# Designing a minibinder for a dinitrogenase iron-molybdenum cofactor biosynthesis domain-containing protein

Target sequence: MKVAFPTEDGKTVSKHFGRSNYFLIYDTETKEKKLVENPHGKQRDVMGHVKLLKLLLKEGVSKVVCWNIGMRMREDLKEAGIKVELTDELDIPKCLGDKT

Starting binder: QEILTEEAAEKLMMELMDRLRAAGVSEIEIRLAARLFRRYVSSKRPKTVKEAKEFMNQLLDIFLSQ

Backbone model:
């Protein structure tokens, strides 16, 4: 499965889902990591919101892990079949079970 | 400019869904696009068919791109 984390540096969960400049996409089966630009971070409107949803679907993301998320994005992710997990652990390696 | 009625908005939403389906877009994405269009109409209250159609065309551009 593929898990997405909002981030600025690929290492720390950004505290605001829609404001991050990037997402780290982690494939739990292959252990591959991919850093992709967040279209909503650059375009803070309805179209940026839609582009982010399309990006996560195109990448095959099944779950997002974040500290906080807006209600509309959470509802739209649920409709798209993408689970939302809230976390207090901001260190992405720790979220993945890595020793760092 | 044709005034946007509820019936005209529904017709545009159905056109959006039909065009996405014809292009082979998944049912999940079609339902998401329809939800986004419906929410746009209810929240932004576009006054004309032209305005609503412009938003529909923006959704088509995004959902048909690879």
């Amino acid at each position: 499965m593929k898990v997405a984390f909002p981030t600025e540096d690929g290492k720390t969960v950004s505290k605001h889902f829609g404001r991050s400049n990037y997402f780290l996409i982690y494939d739990t089966e292959t252990k591959e990591k991919k850093l992709v630009e967040n279209p909503h971070g650059k375009q803070r409107d309805v179209m940026g919101h839609v582009k982010l949803l399309k990006l996560l679907l195109k990448e095959g993301v099944s779950k997002v892990v974040c500290w906080n998320i807006g209600m509309r994005m959470r509802e739209d992710l649920k409709e798209a079949g993408i689970k939302v997990e809230l976390t207090d652990e901001l260190d992405i390696p720790k979220c993945l079970g890595d020793k760092t | 400019q044709e005034i946007l009625t509820e019936e005209a908005a529904e017709k545009l939403m159905m056109e959006l869904m039909d065009r996405l389906r014809a292009a082979g877009v998944s049912e999940i994405e079609i339902r998401l696009a329809a939800r986004l269009f419906r929410r746009y109409v209810s929240s932004k209250r576009p006054k004309t068919v032209k305005e609503a159609k412009e938003f529909m065309n923006q959704l088509l551009d995004i959902f048909l791109s690879q």

The structures and binding effects described here were computed, and only experiments could confirm them.

## The binder's second and third helices

For the variant combining R39M, I62L and Q66K, predicted affinity fell far below that of the starting design, the first baseline. Binder R39 had formed a salt bridge with target D76, I62 had rested against target V50, K51 and K54, and Q66 had made a backbone hydrogen bond to target K58. Methionine cannot form that bridge, but the variant could not be placed reliably, and no single swap could be blamed.

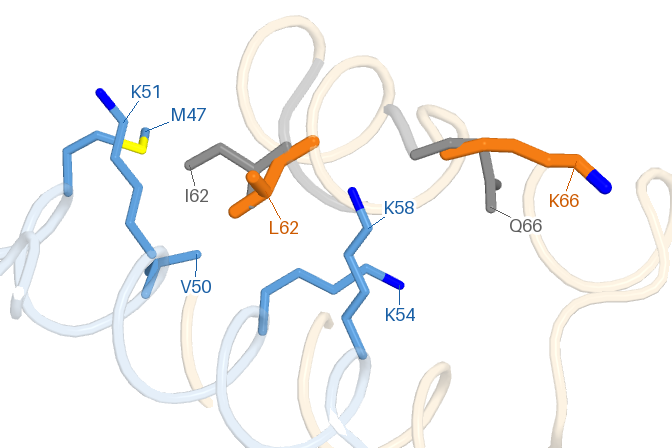
I62L and Q66K near target M47, V50, K51, K54 and K58, with old side chains in gray, new ones in orange and target residues in blue. Here and below, any dashes link polar atoms that lie close in one sampled model; some don't hold up in repeat predictions, and the text doesn't count them.

With F63Y in place, the binder was predicted to hold the target more loosely. F63, in helix 3, had leaned on target V50, whereas the tyrosine variant had no dependable binding geometry. The added hydroxyl may have been poorly accommodated beside this nonpolar residue.

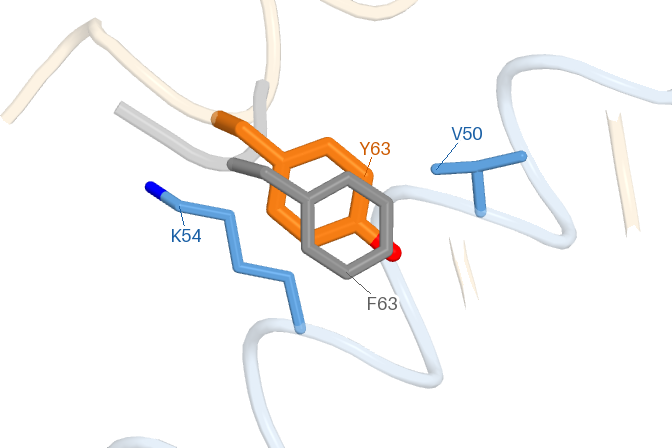
F63Y beside target V50 and K54.

The modelled affinity of the L32G, R35W and R39Q variant was much lower than the baseline's. In helix 2, L32 had covered target L53, while the arginines had paired with target acids: R35 with E75 and D76, and R39 with D76. No trustworthy complex emerged. Glycine offers no side chain and destabilizes helices, and both positive charges were gone, so several losses may have added up.

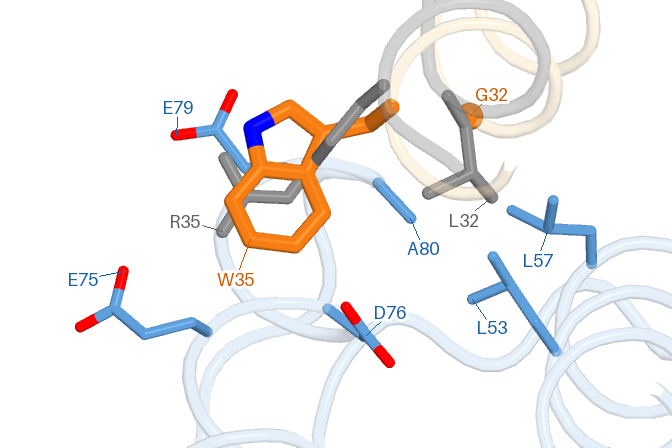
R35W and L32G near target L53, D76 and E79.

The L59F variant, built from the same baseline, was the weaker binder in the prediction. L59 had sat against target V50 from helix 3, and with phenylalanine the arrangement became uncertain. Both side chains are hydrophobic, which suggested that the rigid ring was the wrong size or shape for the space.

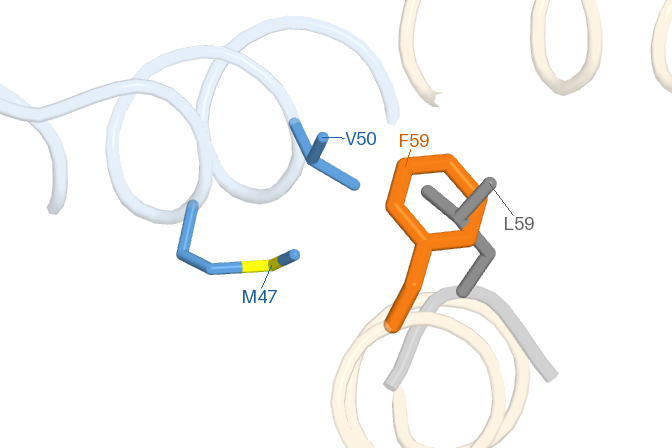
L59F beside target M47 and V50.

Introducing I62V raised predicted binding, and this variant became the baseline. Valine kept isoleucine's contacts with target V50, K51 and K54 while being one carbon smaller. Elsewhere, binder R39 gained a hydrogen bond to target H49. The shorter side chain may have let the helices settle more comfortably on the target.

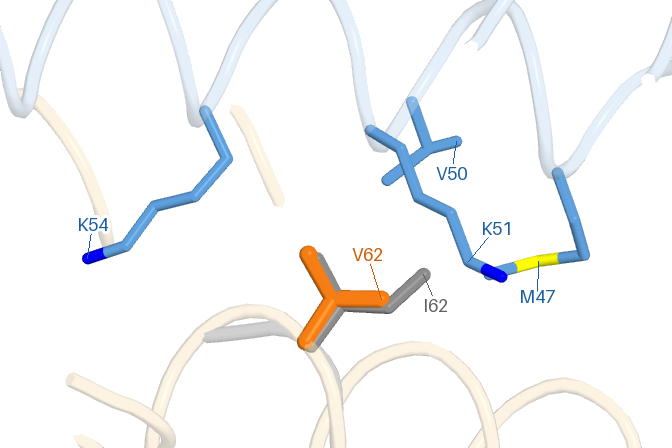
I62V among target M47, V50, K51 and K54.

## Polar side chains in and around the interface

Introduced together, E29A, Q58S and Q66Y compromised the computed affinity. E29, in helix 2, had formed a salt bridge with target K54 and lain against target L57; alanine only grazed L57. S58 still reached target M47, but Y66 lost the backbone hydrogen bond to target K58. New backbone hydrogen bonds from binder V62 and S65 to target K54 apparently did not compensate.

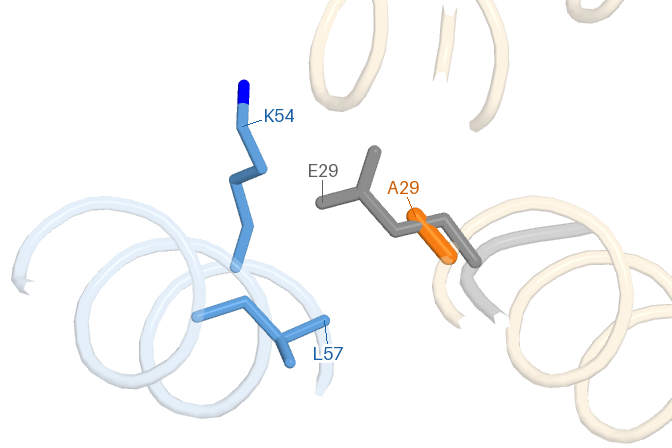
E29A near target K54 and L57.

For the R35H, E54D and L64M variant, predicted affinity rose, and all three swaps entered the baseline. H35 replaced arginine's salt bridge to target D76 with a hydrogen bond and stayed against target E79. Binder R39 gained a salt bridge to target E75 and gave up its bond to H49. Binder positions 54 and 64, in helix 3, had no lasting target contact before or after. The rearrangement around the acids was a plausible cause, but no swap was tested alone.

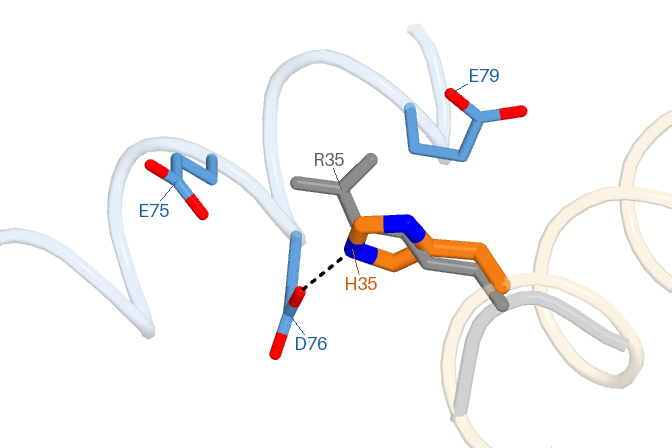
R35H facing target E75, D76 and E79.

Once T5S was made, the binder was expected to bind about as before, and the baseline was kept. Neither threonine nor serine at this loop position touched the target consistently, so losing a methyl group changed little.

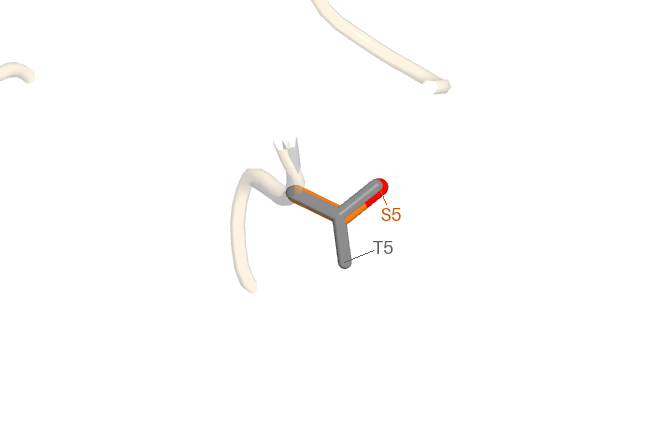
T5S, with no target residue near enough to draw.

The predicted affinity of the E29Q, R39W and L59V variant was far lower than the baseline's. Q29 reduced the salt bridge with target K54 to a hydrogen bond. W39 lay against target V46, H49 and R72 but could not replace arginine's bridges to E75 and D76. V59 left target V50 and only brushed M47, and binder F63 lost V50 too. Charge pairing and nonpolar packing had both suffered, despite a new contact between binder K44 and target V46.

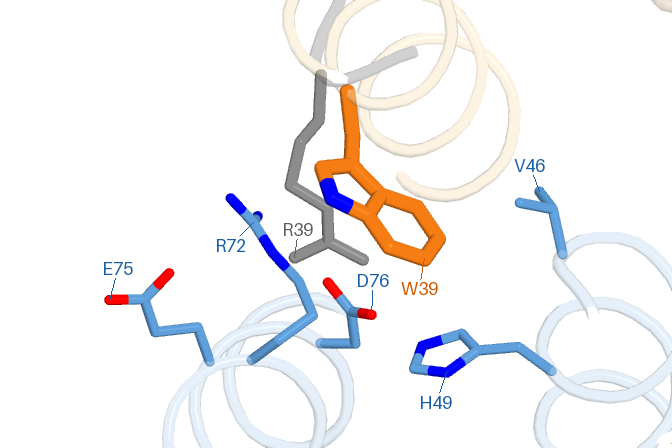
R39W among target V46, H49, R72, E75 and D76.

The E29R, R31N and F55L variant was modelled as much the weaker binder. E29 had paired with target K54, R31 had by now only skimmed target E79, and F55, in helix 3, had covered target V46 and M47. The variant's placement was unreliable. Reversing the charge opposite K54 and shrinking the aromatic side chain were both plausible costs.

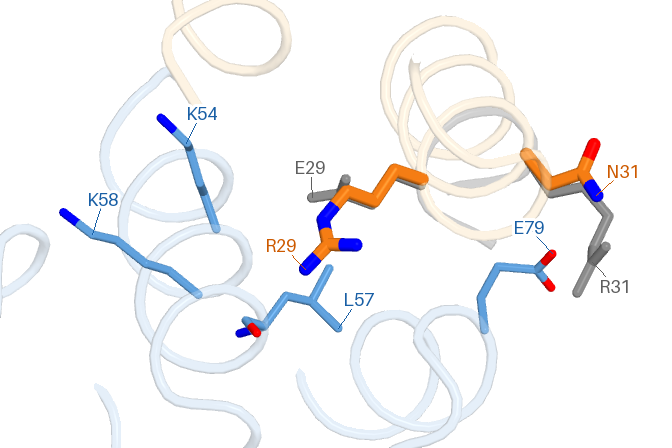
E29R and R31N near target K54, L57, K58 and E79.

## The start of helix 2 and its neighbors

Introducing I28Y sharply lowered predicted binding. Isoleucine had nestled against target A80, whereas tyrosine found no steady partner. Binder L32 also lost target L53, and F63 lost target V50. The large ring probably could not use the same spot, and its effect seemed to spread across the interface.

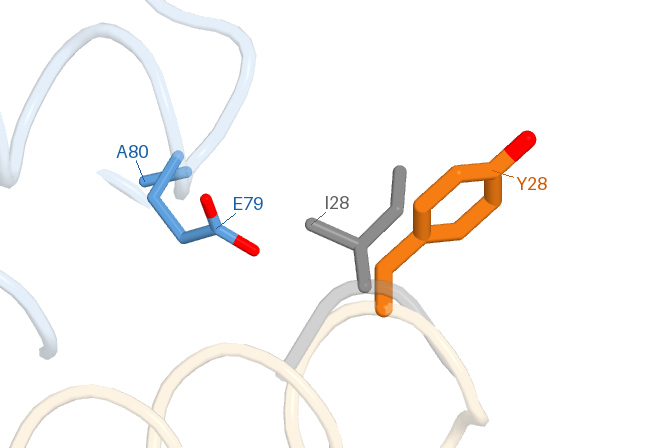
I28Y near target E79 and A80.

Introduced as a set, E29V, L32R and F63Q left the computed affinity severely compromised. The original residues had supplied the bridge to target K54, contact with target L53 and E79, and contact with target V50, respectively. No credible complex was obtained. The swaps had put a nonpolar group opposite a charge and polar groups opposite nonpolar surface, and any of these could have hurt.

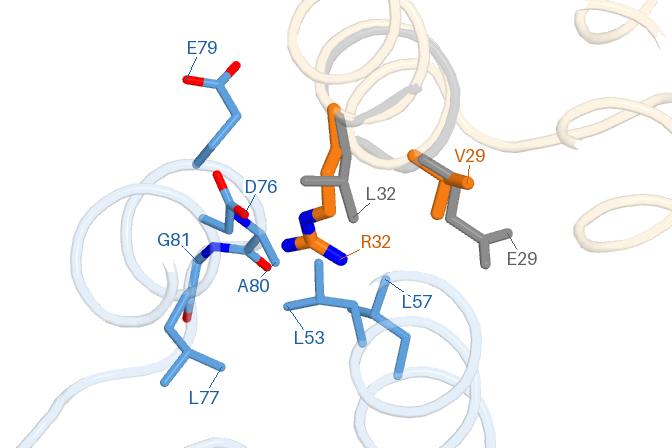
L32R and E29V laid onto the baseline's pose, near target L53, L57, E79 and A80.

For the L32K, Q58Y and F63Q variant, predicted affinity also fell steeply. L32 and F63 again gave way to polar residues, and a bulky ring replaced the glutamine that had touched target M47. The binding geometry could not be established. As in the previous variant, removing hydrophobic cover from target L53 and V50 was a likely contributor.

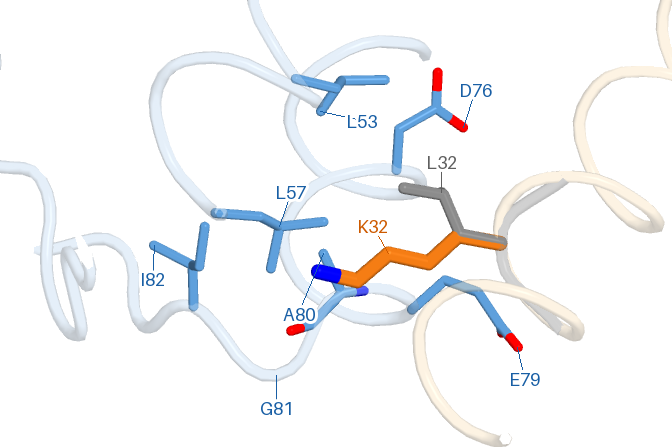
L32K laid onto the baseline's pose, near target L53, L57, D76 and E79.

With E29K alone, the binder was predicted to bind far more loosely. The salt bridge to target K54 and contact with L57 disappeared, and the binder shifted, bringing K29 against target A80. Binder I28 moved from target A80 to E79, L32 moved from target L53 to A80, and L36 picked up target V46, while H35 lost its hydrogen bond to target D76. Repulsion between the two lysines may have driven the shift, which suggested that E29 helped hold the binder in register.

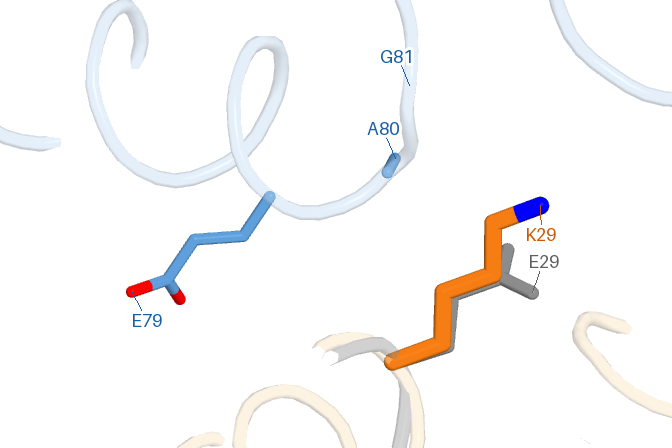
E29K near target E79, A80 and G81, with the old binder laid onto the new pose.

The modelled affinity of the E29L, R39K and Q66V variant was far below the baseline's. L29 touched target K54 and L57 without pairing charges. K39 kept the bridges to target E75 and D76 but lost arginine's contacts with R72, and V66 lost the hydrogen bond to target K58. Binder I28 also left target A80, and L32 traded target E79 for L57. New backbone bonds from binder V62 and S65 to target K54 again did not rescue the prediction.

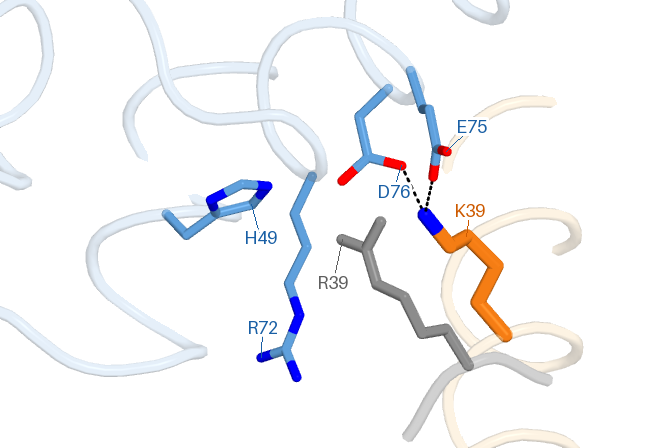
R39K near target H49, R72, E75 and D76.

## Outer positions and the interface flanks

The I30T, P46E and D61A variant was the stronger binder in the prediction and became the baseline. These binder positions lay in helix 2, a loop and helix 3, and none made sustained target contact before or after, so contacts did not explain the gain. An effect on the binder's own fold was possible, since alanine, for example, suits helices better than aspartate.

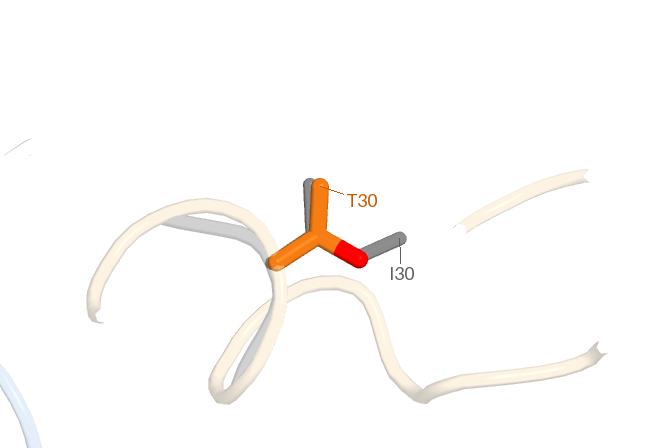
I30T, with no target residue within drawing range.

Introducing R38H left predicted binding essentially intact, and the swap was not carried forward. Although next to R39 in helix 2, this position engaged the target with neither side chain, so its charge seemed dispensable.

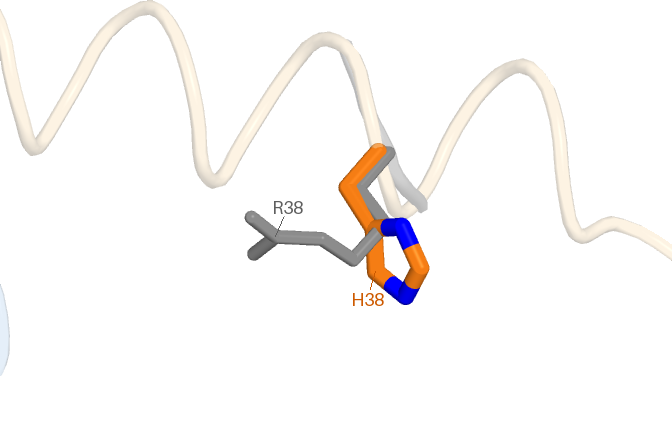
R38H, with no target residue close enough to show.

Introduced into the binder, D18R, N57R and S65A roughly conserved the computed affinity, and the baseline stood. Binder positions 18 and 57, in helices 1 and 3, had no persistent target contact, and loop residue 65 only grazed target K54 as either serine or alanine. Added positive charge seemed to be tolerated away from the interface.

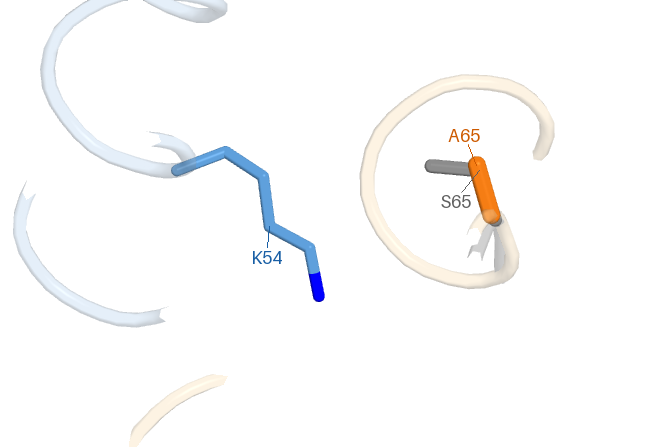
S65A beside target K54.

For the E29R, F55M and F63E variant, predicted affinity fell greatly. E29 had bridged to target K54, while F55 and F63 had covered target V46, M47 and V50. The variant could not be positioned with confidence. It removed both rings and would have set like charges together at K54 and an acid against V50, though these effects were not separated.

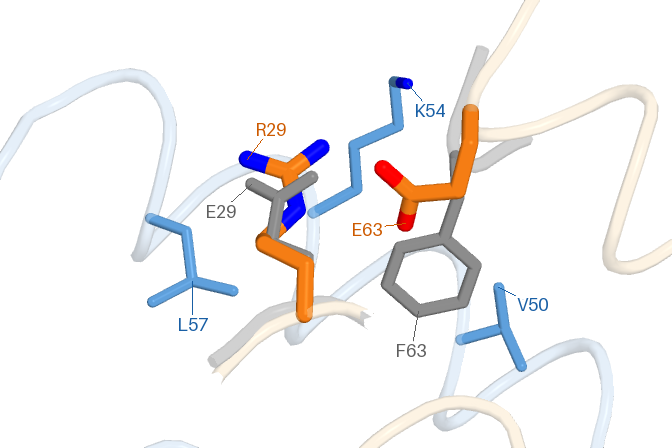
E29R and F63E near target V50, K54 and L57.

## The interface as a whole

The best design carried I30T, R35H, P46E, E54D, D61A, I62V and L64M. It was predicted to bind far better than the starting design, with a confidently modelled interface.

Final binder: QEILTEEAAEKLMMELMDRLRAAGVSEIETRLAAHLFRRYVSSKREKTVKEAKDFMNQLLAVFMSQ

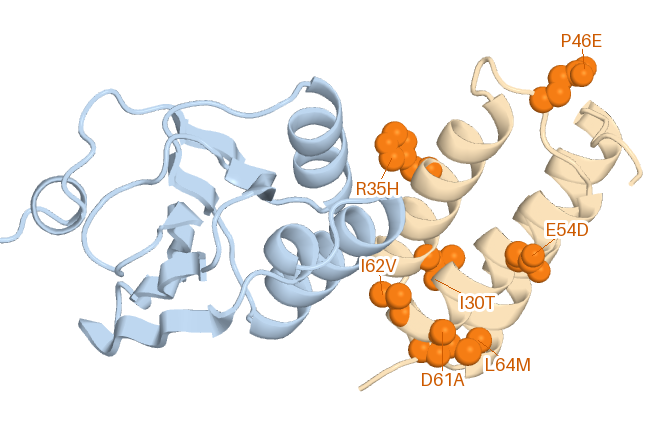
The final complex, with the target in pale blue, the binder in pale orange and side chains that differ from the start as orange spheres.

The predictions favored a closely fitted hydrophobic center. Binder L36, L59, V62 and F63 gathered around target V50, L32 and L36 covered target L53, F55 and Q58 met target M47, and I28 rested on target A80. Size mattered: valine was preferred to isoleucine at binder position 62, while tyrosine at 28 or 63 and phenylalanine at 59 each weakened predicted binding.

Around that center, the predictions favored complementary polar groups. Binder position 29 called for an acid opposite target K54, and every variant that replaced it fared worse. Arginine at binder position 39 paired with target E75 and D76, although its replacements were tested only alongside other swaps. Histidine at 35 hydrogen-bonded to target D76, and Q66 made a backbone bond to target K58.

The changes to avoid, by these predictions, were a positive charge at binder position 29, extra bulk at 28, 59 or 63, and probably polar or charged residues at 32 and 63. The positions tested away from the interface left the most room for variation.